# Fitting a minibinder to a glutaredoxin

How can a small helical protein cover exposed hydrophobic side chains while also satisfying the lysines and backbone groups around them? That is the problem posed by this site on a glutaredoxin from Spirochaetota.

Target sequence: MNFADLPFERKIGQKSDRNIVVYALSTCGFCKKAMSFLDEEGFSYSYIHVDKIPLETKNELKKELKEKFNENVAFPFAIFDDQEHLVGFIRPDWERTLGLEKR

Starting binder, 65 residues: GAEELMRLTPDELGVRLKEIVAEARAEGAKNASDIEDLSDTLLFQAERGQASRADYEEFVALLAQ

The predicted pose of the binder on its target:
Amino acid sequence: MNFADLPFERKIGQKSDRNIVVYALSTCGFCKKAMSFLDEEGFSYSYIHVDKIPLETKNELKKELKEKFNENVAFPFAIFDDQEHLVGFIRPDWERTLGLEKR
Amino acid sequence: GAEELMRLTPDELGVRLKEIVAEARAEGAKNASDIEDLSDTLLFQAERGQASRADYEEFVALLAQ
Repeated sequence: MNFADLPFERKIGQKSDRNIVVYALSTCGFCKKAMSFLDEEGFSYSYIHVDKIPLETKNELKKELKEKFNENVAFPFAIFDDQEHLVGFIRPDWERTLGLEKR
Repeated sequence: GAEELMRLTPDELGVRLKEIVAEARAEGAKNASDIEDLSDTLLFQAERGQASRADYEEFVALLAQ
């Protein structure tokens, strides 16, 4: 699969020091919460709605993500700097991953 | 509906969600893959105490499509 052909969208914020990619369903509240969180915190990120691409492409994408991260894929599936990943939206986990833990 | 699912423990929810997905596939639902994906996330969130009534209602609404 050539990821360069996938219909990613870009959201520009004030913080662009992280490479953030979100695989999402357009019908999923958890995905909306995760991206709203990124918007509120001012991060730039790329995202794709995998329910809006051909099913064969979605399944191939899920297979590649599972193989790369050794993780069963569920959405949102977020990748940080091509290294870390998070599944779903658990706000403390996102805060920790992005260095936003409060004191 | 949503209240039925919310009463389940995470283990019971996992079993029930697998049954729901299998039923959707057997019925030929065009959105069965999306139902399965959302069910996986719902279970993940519920196991961690991070699934609200609205999240269950969203899943149930997807089943009705």

All structures and binding outcomes here are computed predictions, not measurements. Each mutant is compared with the parent sequence, meaning the best design so far. Every change is in the binder, which meets the target mainly through its helices 3 and 4.

## 1. p.Thr41Gln

Thr41, in helix 3, rests against target Phe30 and Phe75 and hydrogen-bonds to the Phe75 backbone. Is p.Thr41Gln predicted to outperform the parent sequence?

No, it does far worse. No reliable bound arrangement emerges, perhaps because glutamine is too long for this space.

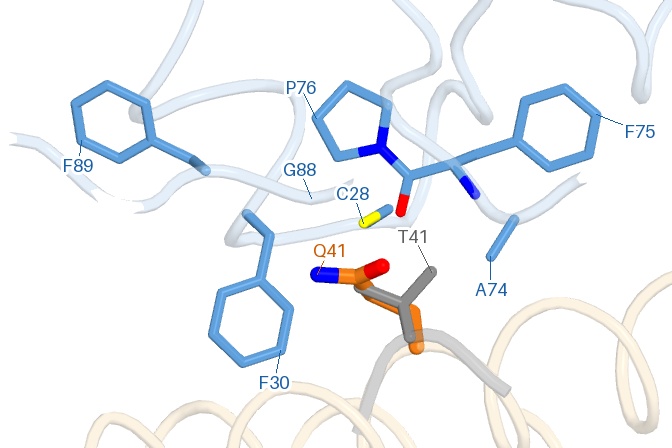
p.Thr41Gln near target Phe30 and Phe75, with the old side chain gray, the new one orange and target residues blue. In every panel, a dashed line is a polar contact in that particular model; the description keeps to bonds found in a majority of the models.

## 2. p.Gln50Asn

Gln50, in a binder loop, lies against target Ile90. What does p.Gln50Asn do to predicted binding?

It leaves it about the same. Asn50 hydrogen-bonds to the target's Phe89 backbone, possibly offsetting lost packing here and at binder Thr41, Leu42 and Gln45.

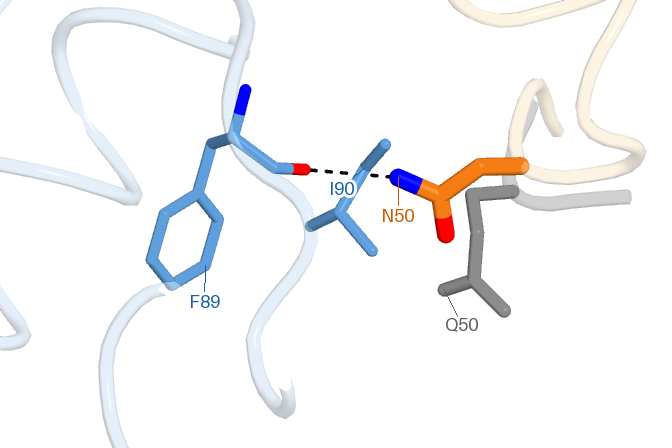
p.Gln50Asn beside target Phe89 and Ile90.

## 3. p.Leu38Glu

Leu38, in helix 3, touches target Cys28. Does p.Leu38Glu weaken or strengthen the modelled association?

It strengthens it. Glu38 nestles against target Leu25, Thr27 and Cys28, hydrogen-bonding to Thr27 and the Cys28 backbone. It probably satisfies polar groups that leucine cannot. Binder Leu62 also reaches target Thr27, and this mutant becomes the parent sequence.

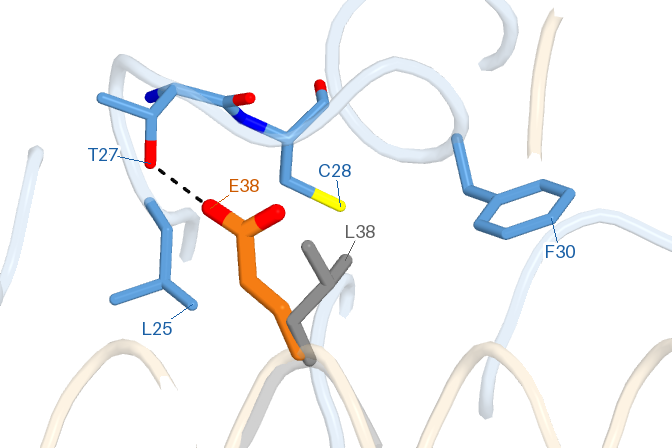
p.Leu38Glu among target Leu25, Thr27 and Cys28.

## 4. p.Asp55Ala

Asp55, in helix 4, touches target Phe30 and forms a salt bridge with target Lys33. Should p.Asp55Ala be expected to bind better or worse?

Worse. Alanine still meets Phe30 but cannot pair with the lysine, which likely explains the drop.

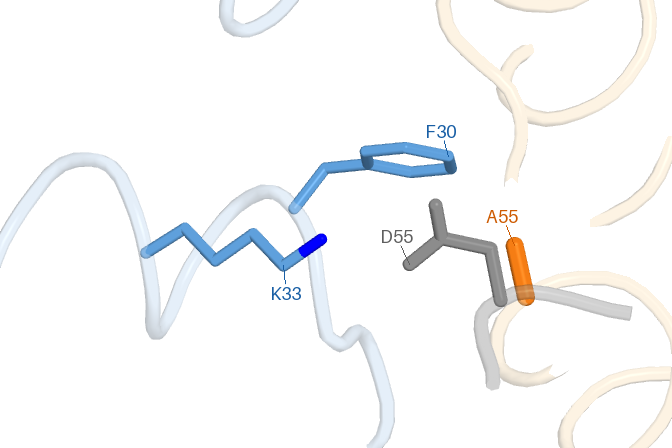
p.Asp55Ala with target Phe30 and Lys33.

## 5. p.Glu58Gln

Binder Glu58, in helix 4, hydrogen-bonds to the target's Gly29 backbone. Does p.Glu58Gln beat the parent sequence in the prediction?

No, they are on par. Gln58 only grazes Gly29, suggesting that the charge and the hydrogen bond contribute little.

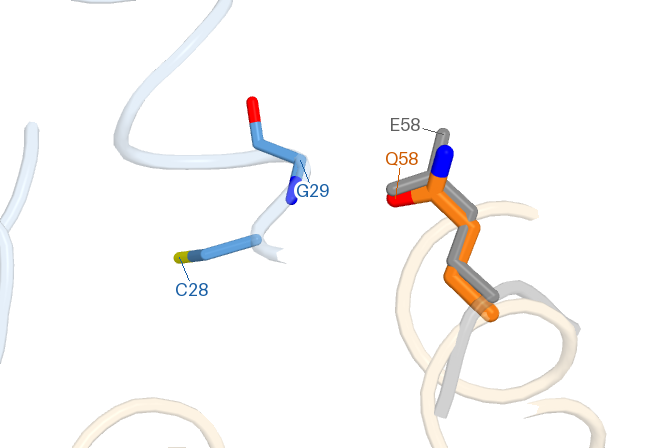
p.Glu58Gln near target Cys28 and Gly29.

## 6. p.Asp37Ile

Asp37, in helix 3, forms salt bridges with target Lys58 and Lys62 and touches target Phe75. How does p.Asp37Ile affect computed binding?

It impairs it severely. Ile37 packs against target Leu25 and Phe75, but the salt bridges vanish, and binder Ser33 and Asp34 also release target Lys58. New polar contacts from binder Glu38 and Glu58 apparently cannot replace this charged network.

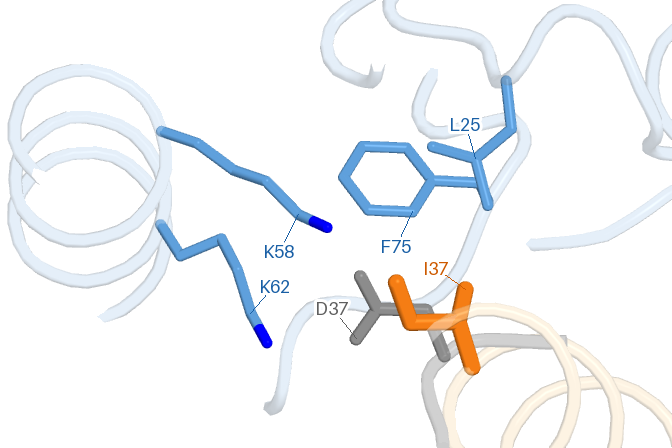
p.Asp37Ile with target Leu25, Lys58, Lys62 and Phe75.

## 7. p.Thr41Tyr

In the current parent sequence, Thr41 touches target Phe30 and bonds to the target's Phe75 backbone. Does p.Thr41Tyr loosen or tighten the predicted association?

It loosens it greatly, leaving no convincing model of the complex. As with glutamine, the likely trouble is bulk, even with aromatic neighbors nearby.

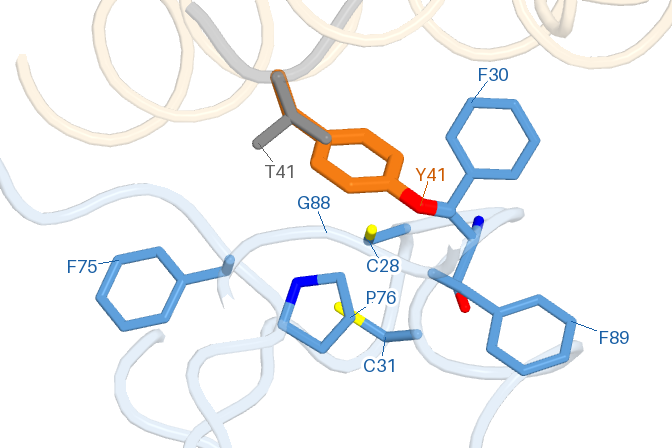
p.Thr41Tyr near target Phe30, Phe75 and Phe89.

## 8. p.Gln50Gly

The binder's loop still holds Gln50 against target Ile90. Would p.Gln50Gly be a better or worse choice for predicted binding?

Worse. Gly50 merely brushes target Phe30 and Ile90, and binder Glu38 and Leu62 lose their packing on target Thr27. Unlike asparagine, glycine offers no side chain in exchange, and it may make the loop more flexible.

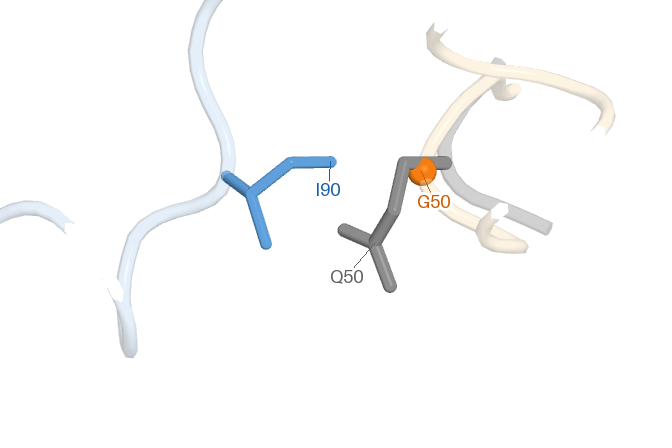
p.Gln50Gly beside target Ile90.

## 9. p.Leu62Thr

Binder Leu62, in helix 4, leans on target Thr27. Is it fair to say that p.Leu62Thr improves modelled binding?

No, performance is similar. The shorter threonine scarcely reaches Thr27, so leucine's contact seems to be worth little.

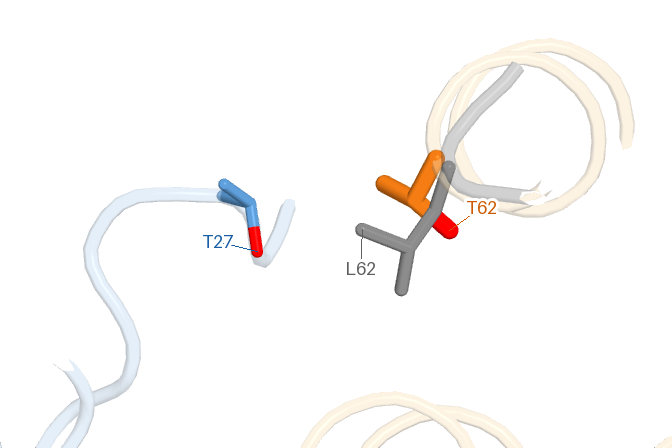
p.Leu62Thr beside target Thr27.

## 10. p.Leu42Ala

Leu42, in helix 3, sits against target Phe30. What effect is p.Leu42Ala expected to have on binding?

It impairs it sharply. Ala42 keeps no consistent contact with the target, and probably leaves part of the hydrophobic ring uncovered.

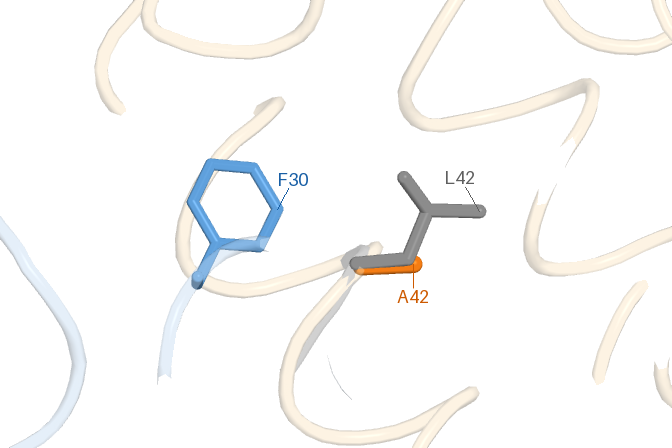
p.Leu42Ala beside target Phe30.

## 11. p.Leu62Lys

Binder Leu62 remains in contact with target Thr27. Does p.Leu62Lys weaken or strengthen the computed association?

It does neither appreciably. The new lysine lies along Thr27 and hydrogen-bonds to its backbone, while binder Glu38 loses its packing there. The gain and loss may cancel.

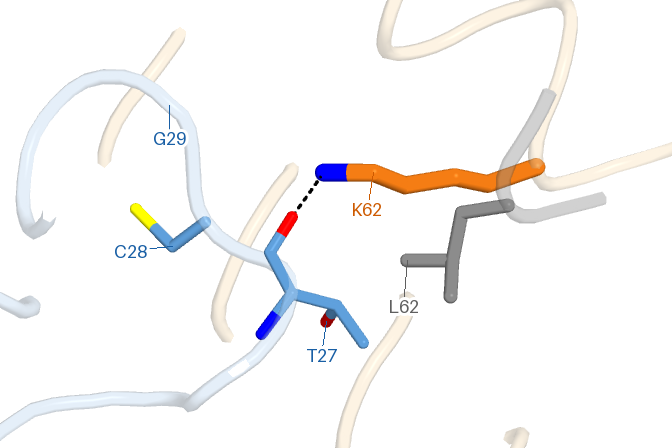
p.Leu62Lys with target Thr27, Cys28 and Gly29.

## 12. p.Thr41Ser

Binder Thr41 combines packing on target Phe30 with a hydrogen bond to the target's Phe75 backbone. Is p.Thr41Ser predicted to bind better or worse?

Better. Serine keeps both interactions, while binder Asp37 gains contact with target Leu25 and binder Leu62 eases off target Thr27. Shedding a methyl group may let helix 3 settle more comfortably. This mutant is the new parent sequence.

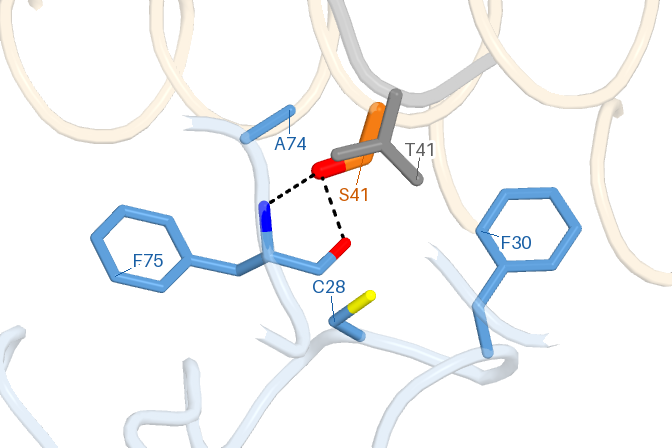
p.Thr41Ser near target Phe30, Ala74 and Phe75.

## 13. p.Leu62Phe

Binder Leu62 now only skims target Thr27. Does p.Leu62Phe surpass the parent sequence in modelled binding?

Yes, it does. Phe62 packs against Thr27, although binder Ser41 leaves target Phe30 and binder Glu58 loses its bond to target Gly29. A broad, rigid ring may cover this spot better than leucine, threonine or lysine. The change is carried forward.

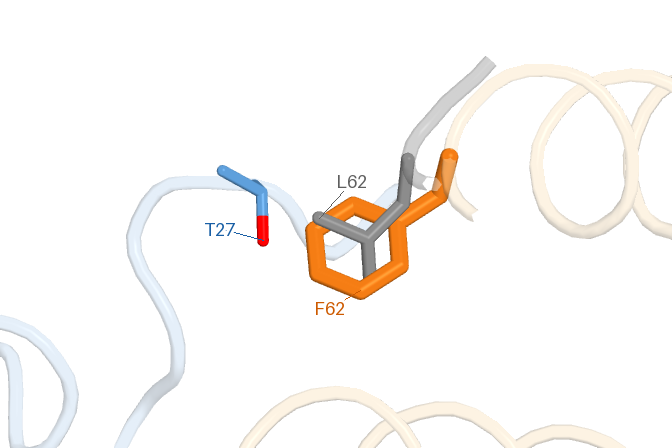
p.Leu62Phe beside target Thr27.

## 14. p.Ser41Thr

With binder Phe62 in place, Ser41 holds the target through its hydrogen bond to the Phe75 backbone. What does the reversal p.Ser41Thr do to predicted binding?

It impairs it. Threonine keeps the bond and regains target Phe30, so the contacts alone do not explain the drop. The result again fits a cramped space.

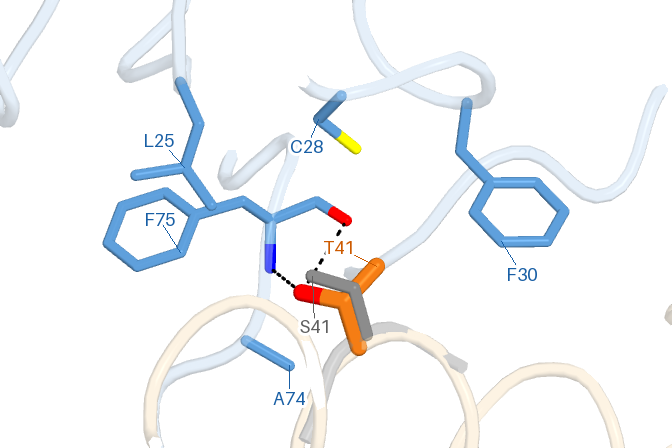
p.Ser41Thr near target Phe30, Ala74 and Phe75.

## 15. p.Glu38Asn

Binder Glu38 packs against target Leu25 and Cys28 and hydrogen-bonds to target Thr27. Is p.Glu38Asn expected to weaken or strengthen the association?

Neither, as it performs about equally. Asn38 gives up the packing but keeps the hydrogen bond, suggesting that this bond matters more than charge or length. The parent sequence keeps glutamate.

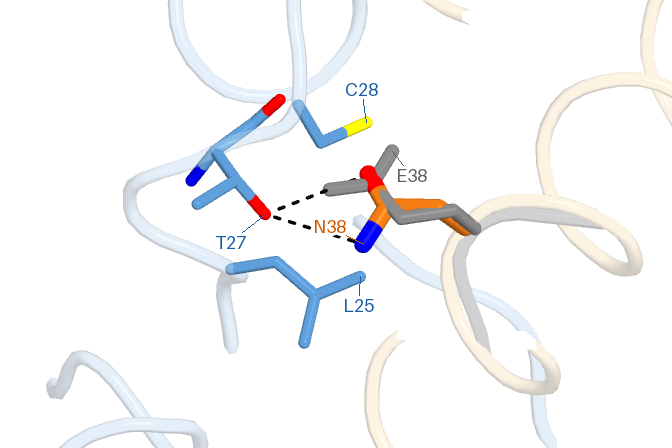
p.Glu38Asn among target Leu25, Thr27 and Cys28.

## 16. p.Gln45Ser

Gln45, in helix 3, lies against target Phe30 and Phe89 and hydrogen-bonds to the Phe89 backbone. Would p.Gln45Ser bind better or worse, according to the prediction?

Far worse. Ser45 touches only Phe30, apparently too short to reach Phe89. Binder Ser41 and Glu58 recover their earlier contacts, but these do not make up the loss.

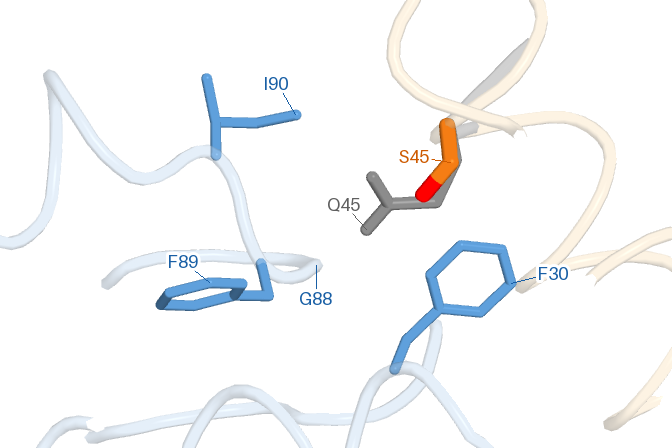
p.Gln45Ser with target Phe30, Gly88, Phe89 and Ile90.

## What this target wants

The best design is p.Leu38Glu + p.Thr41Ser + p.Leu62Phe. Its interface is modelled with confidence, and it is predicted to bind far better than the starting binder.

Final sequence: GAEELMRLTPDELGVRLKEIVAEARAEGAKNASDIEDESDSLLFQAERGQASRADYEEFVAFLAQ

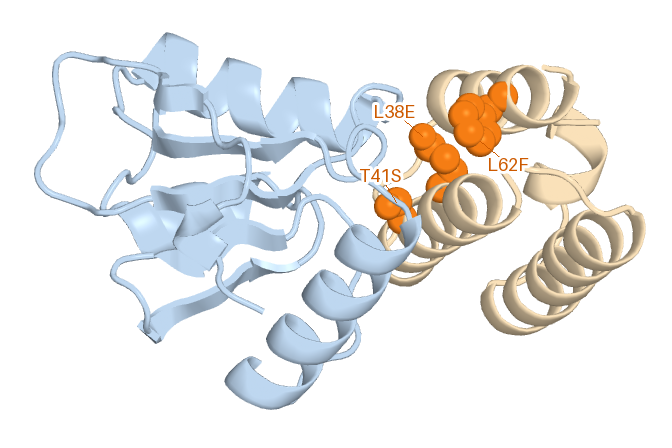
The whole final complex, with the target pale blue, the binder pale orange and side chains that differ from the start as orange spheres.

The predictions place most of the burden on the binder's helix 3. They favor aspartate at 37 for target Lys58 and Lys62, a small serine at 41 for the target's Phe75 backbone, hydrophobic leucine at 42 for target Phe30, and a long, polar glutamine at 45 for the target's Phe89 backbone. At 38, either glutamate or asparagine supplies a hydrogen bond to target Thr27.

Elsewhere in the binder, they favor glutamine or asparagine at 50, aspartate at 55 opposite target Lys33, and phenylalanine at 62 against target Thr27. Binder position 58 tolerates losing its charge. Binder Phe44 and Arg48 also contact the target but remain untested.

The predictions argue against bulk at binder position 41, short side chains at 42 or 45, glycine at 50, and trading the acids at 37 or 55 for nonpolar residues.